# Recognizing a helix and loop on ribosomal protein uS15

A surface rich in alanine gives a binder little to grip, and a loop rich in glycine exposes polar backbone that is costly to bury without hydrogen-bond partners. This site on small ribosomal subunit protein uS15 from *Caulobacter vibrioides* poses both problems. A helix presents Leu5, Ala9, Ala10, Ile12 and Ala13 among the charged Glu6, Lys8 and Glu14, then gives way to a loop running from Ala16 to Gly23.

Target sequence: MSITLERKAALIAEHARSTGDTGSAEVQVAILSERIANLTEHFKTHKKDNHSRRGLLKLVSQRRRLLDHLKKSDAARYQSLIEKLGLRR

The binder is a 117-residue nanobody. Numbering is sequential along each chain and follows no antibody convention.

Starting nanobody: QVQLQESGGGLVQAGGSLRLSCAASGSTSGIRAMGWYRQAPGKQRELVAVIPNGIILYADSVKGRFTISRDNAKNTVYLQMDSLRPEDTAVYYCNAIAAGYGLKYYWGQGTQVTVSS

A model of the two together, with the target as the first chain:
């Protein structure tokens, strides 16, 4: 599921580490988390949509890899991000 | 406390151009994005263009016709509107997004743009 333009702008404004940052773990995880939430809501009403289910699992795996990498390379940034987004391990 | 002052609205014939300006003042160091929304009569306010952290985003309806830019030294954002159409008629609002506890949204008073056919 895509995100609205307004949500994308807000996520970039909140999570970018520097001007022009579209690729940091913070921005990527924030966007993935929004897409995961949107697909999770979709799945509640379209339970037999295997295409969307596979997409959700892919996004969850992508987010986990980014979070694991961030935790290893910069634990302070990792803690700040998971607190800000309300994520669990 | 961010104050936004818009200028440049007016009446223009279809196919014409206008340039909007919006200057931010006050506690501007926390601003992470500046941009423009618009609201036509009887419609919901919609995002037109915005620059979050230097990344330019446009609504599909204005791509290729509108150009957003920002002068960081002046904390001023501009919207160059070319090839205007009657459906662009709306009140245009300047917006700033600032960091704090979460995001804070600031709005200008709005400037009327009217495009006659």
């Amino acid at each position: 599921m895509s995100i609205t333009l307004e949500r994308k702008a807000a996520l970039i404004a909140e999570h970018a580490r520097s001007t022009g940052d579209t690729g940091s773990a913070e921005v990527q995880v924030a966007i993935l988390s929004e897409r995961i939430a949107n697909l999770t809501e979709h799945f509640k009403t379209h339970k037999k949509d295997n295409h969307s289910r596979r997409g959700l699992l892919k996004l969850v795996s992508q987010r986990r890899r980014l979070l694991d990498h961030l935790k290893k390379s910069d634990a302070a940034r990792y803690q700040s991000l998971i607190e800000k987004l309300g994520l669990r391990r | 406390q961010v104050q936004l002052q818009e200028s440049g609205g007016g009446l223009v014939q279809a196919g014409g151009s206008l340039r909007l300006s919006c200057a931010a003042s006050g506690s501007t160091s926390g601003i992470r994005a500046m941009g423009w929304y618009r609201q036509a009569p009887g419609k919901q306010r919609e995002l037109v263009a915005v620059i979050p952290n230097g990344i330019i985003l446009y609504a599909d309806s204005v791509k290729g016709r509108f150009t957003i830019s920002r002068d960081n030294a002046k904390n001023t954002v501009y919207l160059q509107m070319d090839s205007l159409r009657p459906e662009d008629t709306a009140v245009y609002y300047c917006n700033a997004i600032a960091a704090g506890y979460g995001l804070k949204y600031y709005w200008g008073q709005g400037t009327q743009v009217t495009v006659s056919s």

All structures here are computed, and every verdict on binding is a prediction drawn from a modeled interface, not a measurement. Each variant is made from, and compared with, the best design so far, called the reference. Substitutions are always in the nanobody and come in pairs, so their individual effects remain inferences.

## 1. R32M and G54P

With R32M in CDR1 and G54P in CDR2, predicted affinity is much lower. In the starting design, Arg32 rests on the target's Ala13 and Gly54 grazes its Thr19. The variant has no reliable docking geometry, so its contacts are unknown. Methionine removes a charge, while proline removes a backbone NH and restricts a turn that may need glycine's freedom.

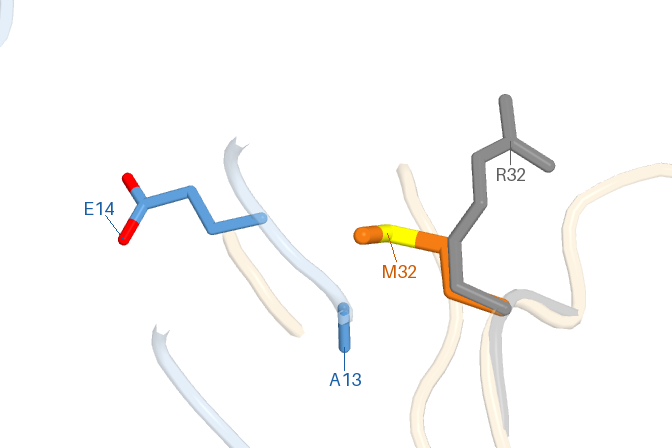
R32M near the target's Ala13 and Glu14, with the variant overlaid on the reference pose; old side chains are gray, new ones orange and target residues blue. The close-ups each come from a single predicted structure, whose polar contacts are dashed; a bond that most other predictions lack is treated as absent in the text.

## 2. P52M and L103V

Combining P52M in CDR2 with L103V in CDR3 greatly reduces predicted binding. Pro52 sits against the target's Ala9 and Ile12, and Leu103 against its Ala10 and Glu14. The model cannot place the variant with confidence. Methionine gives up a compact, rigid ring and valine has less reach than leucine, so either could loosen the fit to the helix.

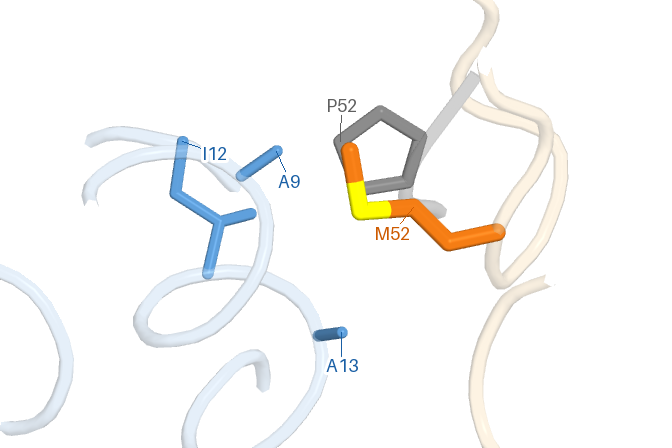
P52M beside the target's Ala9, Ile12 and Ala13.

## 3. G54P and I55E

The CDR2 pair G54P and I55E scores far below the reference. Ile55 normally lies against Gly20 and Thr22 of the target loop, but no dependable pose emerges here. Besides the constraint from proline, glutamate may bring an unwelcome negative charge near the target's Asp21.

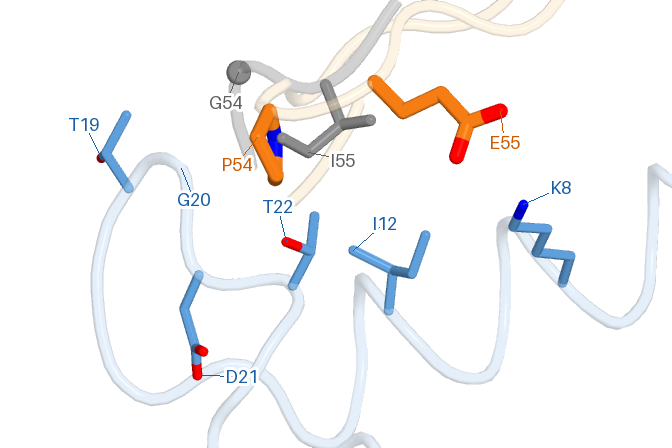
I55E and G54P overlaid on the reference pose, with the target's Lys8, Ile12 and Thr19 to Thr22.

## 4. I55L and L57F

A variant with I55L and L57F, both in CDR2, is expected to be a much weaker binder. In the reference, Ile55 meets the target loop and Leu57 covers the target's Leu5 and Ala9. Both replacements are hydrophobic, yet the complex becomes uncertain, suggesting that branching or bulk matters as well as nonpolar character.

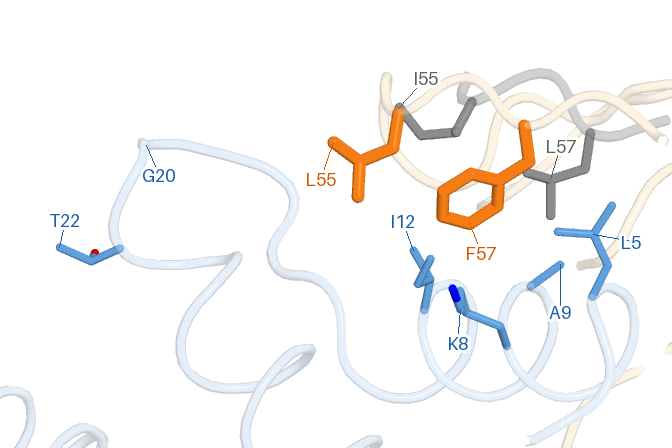
L57F and I55L among the target's Leu5, Lys8, Ala9, Ile12, Gly20 and Thr22.

## 5. R32T and A59F

Predicted affinity is lower with R32T and the CDR2 substitution A59F. Threonine may be too short to reproduce Arg32's contact with the target's Ala13, and phenylalanine adds a ring where Ala59 only brushes the target's Leu5. Without a trustworthy pose, lost contact cannot be distinguished from crowding.

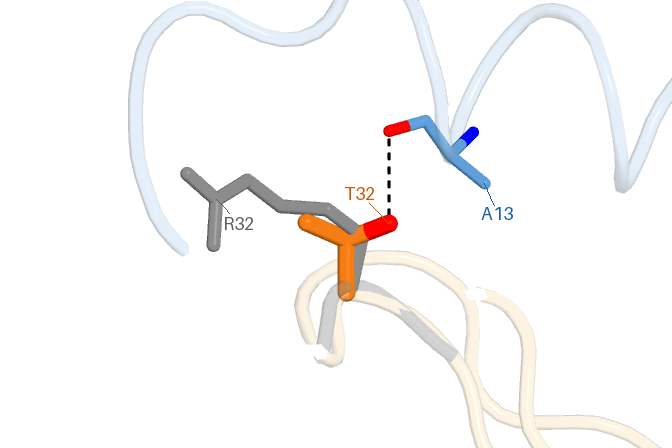
R32T next to the target's Ala13.

## 6. L57E and I97P

L57E, together with I97P in CDR3, sharply reduces predicted binding. The variant's placement is unresolved, but a carboxylate is a poor chemical substitute for Leu57 against the target's nonpolar Leu5 and Ala9. Ile97 only skims the target's Ala13, so proline there might act by distorting the base of CDR3.

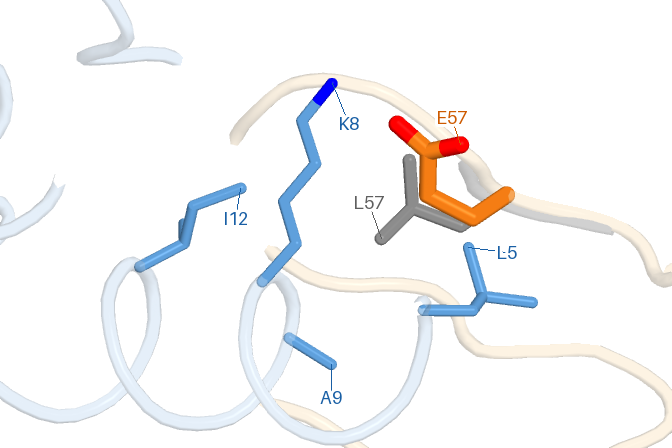
L57E overlaid on the reference pose, near the target's Leu5, Lys8, Ala9 and Ile12.

## 7. I97P and L103G

Two CDR3 substitutions, I97P and L103G, give much lower predicted affinity. Glycine deletes the side chain that covers the target's Ala10 and Glu14, while proline again replaces the light contact with its Ala13. No convincing complex forms in the model, perhaps because CDR3 loses both shape and packing surface.

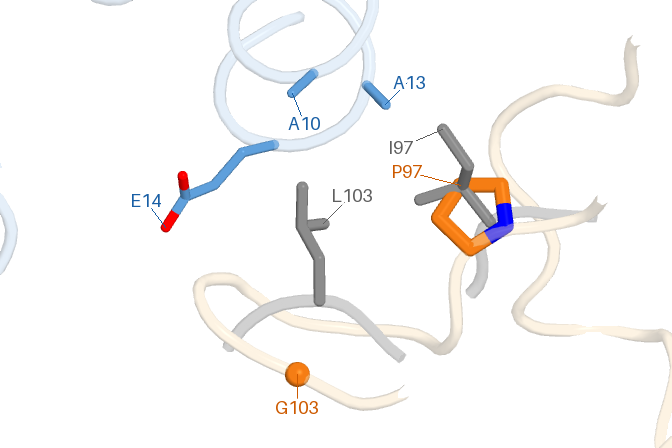
L103G and I97P overlaid on the reference pose, facing the target's Ala10, Ala13 and Glu14.

## 8. V50L and L57Y

With V50L and L57Y in CDR2, the design scores far below the reference. Val50 just reaches the target's Ala9, which Leu57 also contacts. Enlarging both could overfill the space over this alanine, although the variant's pose is too uncertain to show a clash.

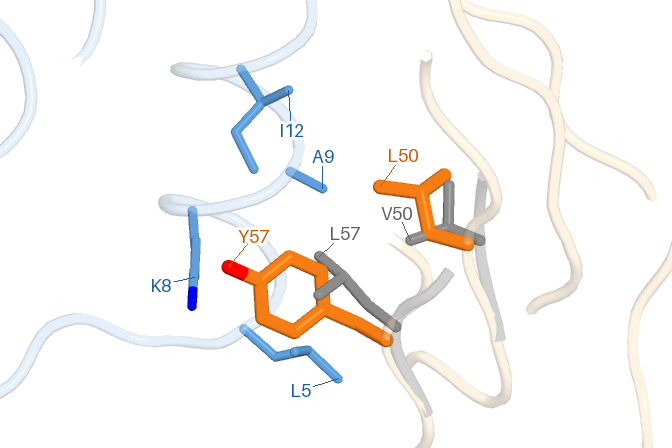
L57Y and V50L overlaid on the reference pose, with the target's Leu5, Lys8, Ala9 and Ile12.

## 9. R32Y and A59L

The pair R32Y and A59L is expected to make a far weaker binder. A stiff aromatic ring replaces the flexible arginine at the target's Ala13, and leucine enlarges a residue at the margin of its Leu5. The added bulk may be hard to accommodate, but there is no credible docking to confirm this.

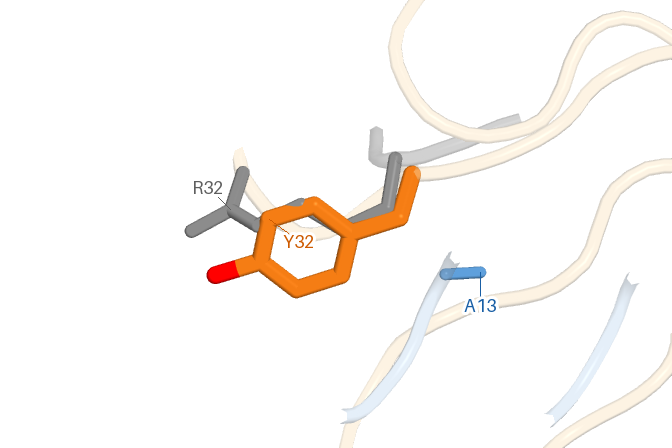
R32Y beside the target's Ala13.

## 10. P52F and Y105L

Predicted binding is greatly reduced by P52F with the CDR3 substitution Y105L. Tyr105 has only a glancing contact with the target's Ala10, whereas Pro52 fits against its Ala9 and Ile12. The variant's orientation is undetermined. Like methionine earlier, phenylalanine may be too large for the proline's place.

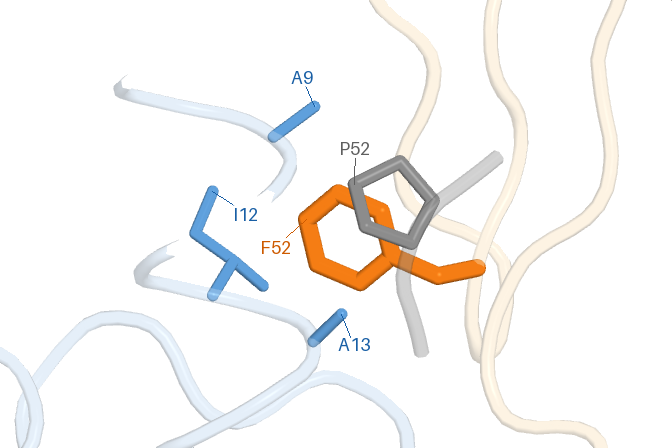
P52F overlaid on the reference pose, near the target's Ala9, Ile12 and Ala13.

## 11. Y58R and L103I

Y58R in CDR2, paired with L103I, scores below the reference. Tyr58 lies at the fringe of the target's Leu5, and arginine adds a charge there. Isoleucine keeps Leu103's volume but branches nearer the backbone, which may suit the target's Ala10 and Glu14 less well. The modeled complex is too doubtful to decide between these explanations.

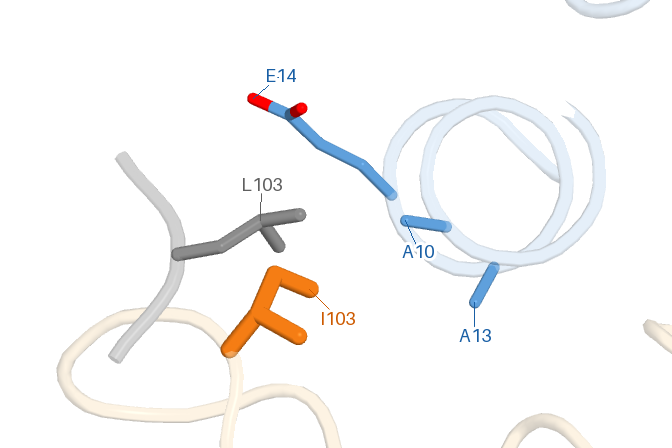
L103I facing the target's Ala10, Ala13 and Glu14.

## 12. N53G and Y101G

With N53G in CDR2 and Y101G in CDR3, predicted affinity is higher, and this variant becomes the reference. Asn53 had contacted the target's Ala16, hydrogen-bonded to the Ile12 backbone and made a backbone-to-backbone bond with Gly20. Gly53 only brushes these residues and their neighbors. In exchange, the nanobody's Gly54 gains backbone hydrogen bonds to the target's Thr19 and Asp21, and its Ile97 settles onto Ala13.

Removing the side chain plausibly lets CDR2 pair more closely with the target loop. Position 101 has no persistent target contact before or after, though an indirect contribution remains possible.

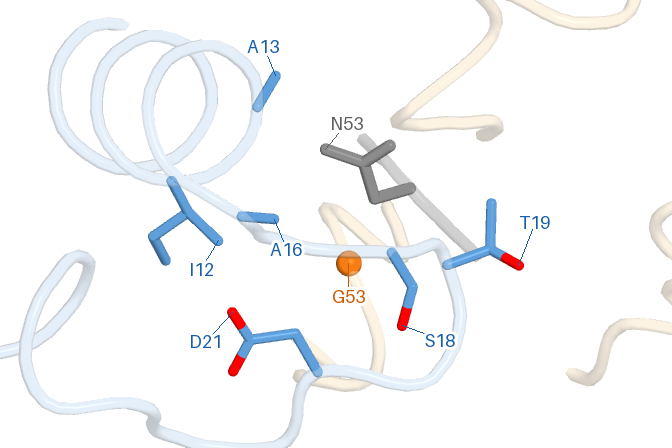
N53G among the target's Ile12, Ala13, Ala16, Ser18, Thr19 and Asp21.

## 13. R32W and I97T

Introducing R32W and I97T makes predicted affinity much lower. In the new reference, Arg32 and Ile97 both bear on the target's Ala13, and Arg32 also reaches its Ser18. The variant finds no well-defined pose. A bulky indole and a smaller, polar threonine may disrupt their shared fit around the alanine methyl group.

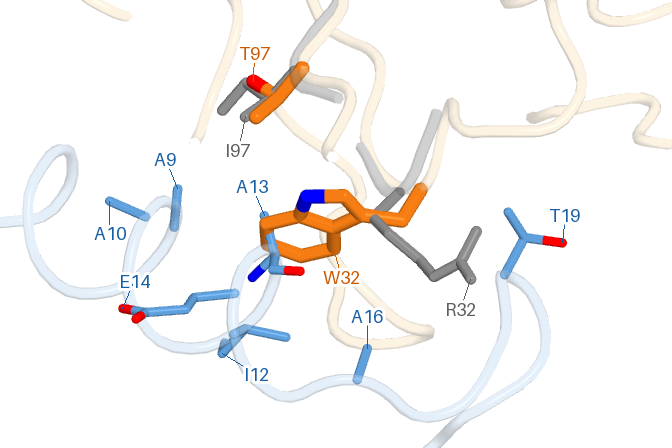
R32W and I97T overlaid on the reference pose, with target residues including Ala13, Glu14, Ala16 and Thr19.

## 14. G54K and L57R

The variant carrying G54K and L57R is expected to be a much weaker binder. Gly54 supplies the backbone bonds to the target's Thr19 and Asp21, and Leu57 now lies along its Leu5, Lys8 and Ala9. Lysine could disfavor the turn conformation, and arginine brings positive charge toward Lys8. Neither effect can be checked, as the docking is unreliable.

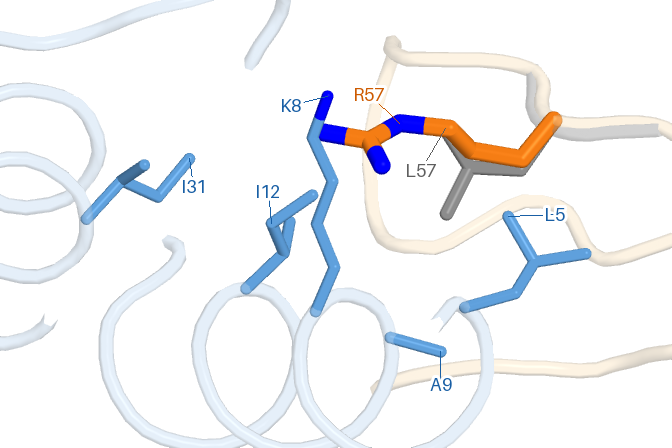
L57R overlaid on the reference pose, near the target's Leu5, Lys8, Ala9 and Ile12.

## 15. V50A and A99L

V50A with the CDR3 substitution A99L improves predicted binding, and both are carried into the next reference. Ala99 had only grazed the target's Ala13 and Glu14, whereas Leu99 lies firmly against Glu14, whose methylene groups offer nonpolar surface despite the terminal charge. Ala50 gives up valine's marginal contact with the target's Ala9.

Elsewhere, the nanobody's framework Leu47 gains a hydrogen bond from its backbone to the target's Glu6, and Leu103 extends its contact to Ala13. Trimming one position while extending another may seat the nanobody better along the helix.

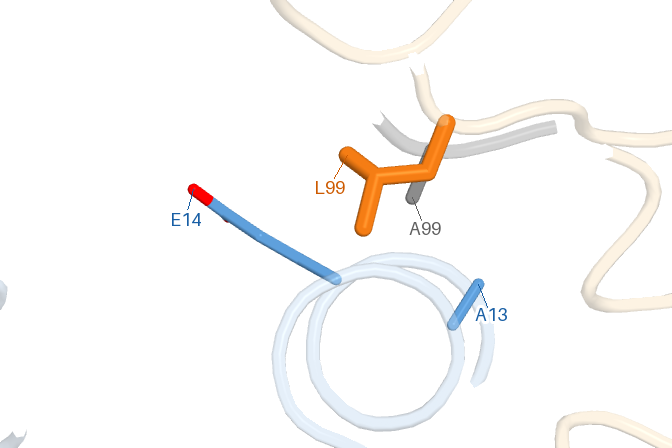
A99L beside the target's Ala13 and Glu14.

## 16. G30N and G53V

With G30N in CDR1 and G53V, the design scores far below the reference. Position 30 makes no lasting target contact in either form. Val53 presses on the target's Ala13 and Ala16 and restores the backbone bond to Gly20. The nanobody's Arg32 gains a hydrogen bond to the Ala13 backbone, while Pro52 and Ile55 pick up contacts with Ala13 and Gly20, respectively.

However, Gly54 loses both bonds to the target's Thr19 and Asp21, and Ile97 loses its packing on Ala13. This resembles the arrangement with Asn53, suggesting that a side chain here obstructs a backbone pairing worth more than the added contacts.

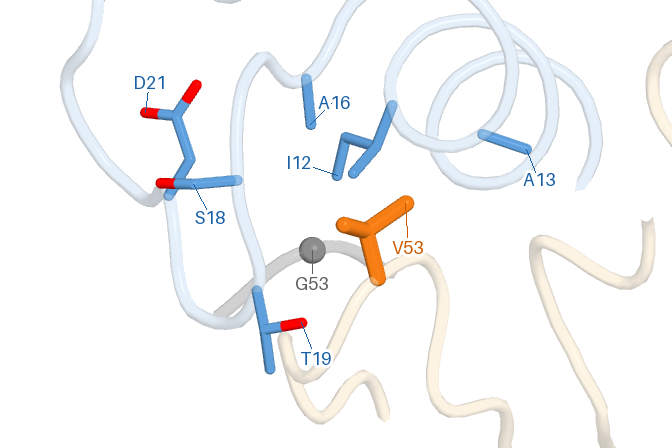
G53V among the target's Ile12, Ala13, Ala16, Ser18, Thr19 and Asp21.

## 17. G53R and Y105E

Predicted binding is strongly reduced with G53R and Y105E. Arginine puts a long side chain where Gly53 skirts the target loop, and glutamate replaces a light contact with the target's Ala10, one helical turn from Glu14. Crowding and charge repulsion are both plausible, but the model yields no secure pose.

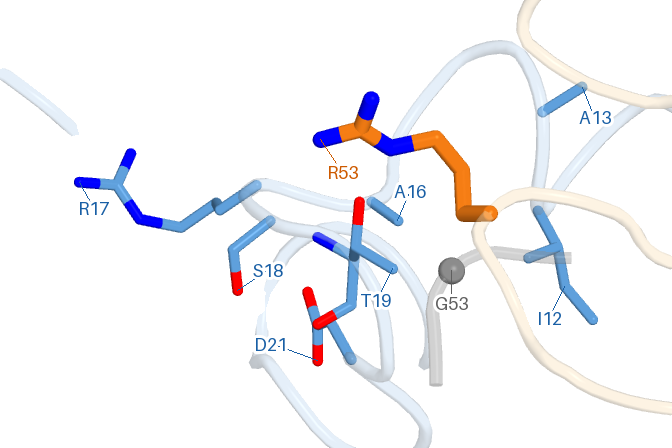
G53R near the target's Ile12, Ala13, Ala16 to Thr19, and Asp21.

## 18. R32I and Y58I

R32I and Y58I together give far lower predicted affinity. Branched aliphatic side chains replace the arginine at the target's Ala13 and the tyrosine bordering its Leu5. The binding geometry is again unclear, and these modest contacts do not explain so large a loss.

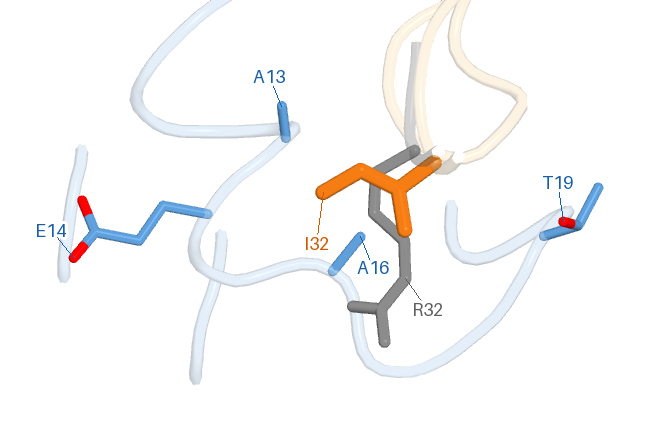
R32I with the target's Ala13, Glu14, Ala16 and Thr19.

## The resulting design

The best design is variant 15, which carries V50A, N53G, A99L and Y101G. Its predicted affinity is far higher than that of the starting nanobody, although the modeled interface is only moderately confident.

Final nanobody: QVQLQESGGGLVQAGGSLRLSCAASGSTSGIRAMGWYRQAPGKQRELVAAIPGGIILYADSVKGRFTISRDNAKNTVYLQMDSLRPEDTAVYYCNAIALGGGLKYYWGQGTQVTVSS

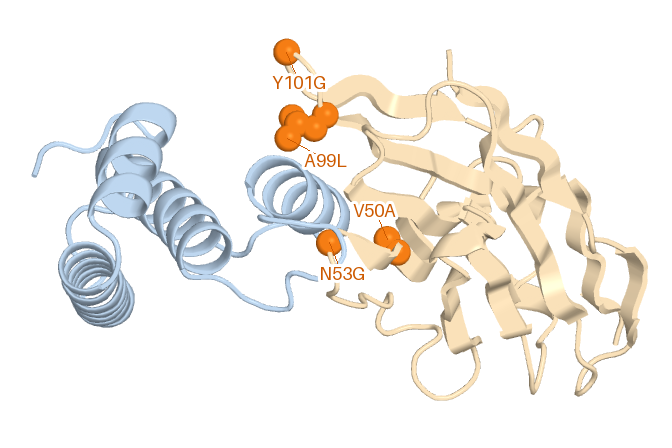
The final complex, with the target pale blue, the nanobody pale orange and side chains that differ from the start as orange spheres.

## What this target asks of a binder

Along the helix, the predictions favor closely fitted, mostly aliphatic side chains. The nanobody's Leu47 and Leu57 cover the target's Leu5, Pro52 fits against Ala9 and Ile12, and Ile55 bridges Ile12 and Thr22. Ile97, Leu99 and Leu103 together cover the patch formed by Ala10, Ala13 and Glu14, with a small alanine at position 50 accompanying the best fit.

At the target loop, they favor glycines at binder positions 53 and 54, with the backbone of Gly54 bonding to Thr19 and Asp21. Framework residues complete the interface: Tyr37 and Leu47 meet the target's Glu6, and Arg70 meets its Thr19. Arg32, on the target's Ala13, is worth retaining, since every variant replacing it scores lower.

The predictions argue against side chains at 53 or 54, larger residues at 52, aromatic or charged residues at 57, proline or threonine at 97, and shortening or rebranching Leu103. These cautions rest on paired substitutions, mostly without a dependable pose, so they are provisional at any single position.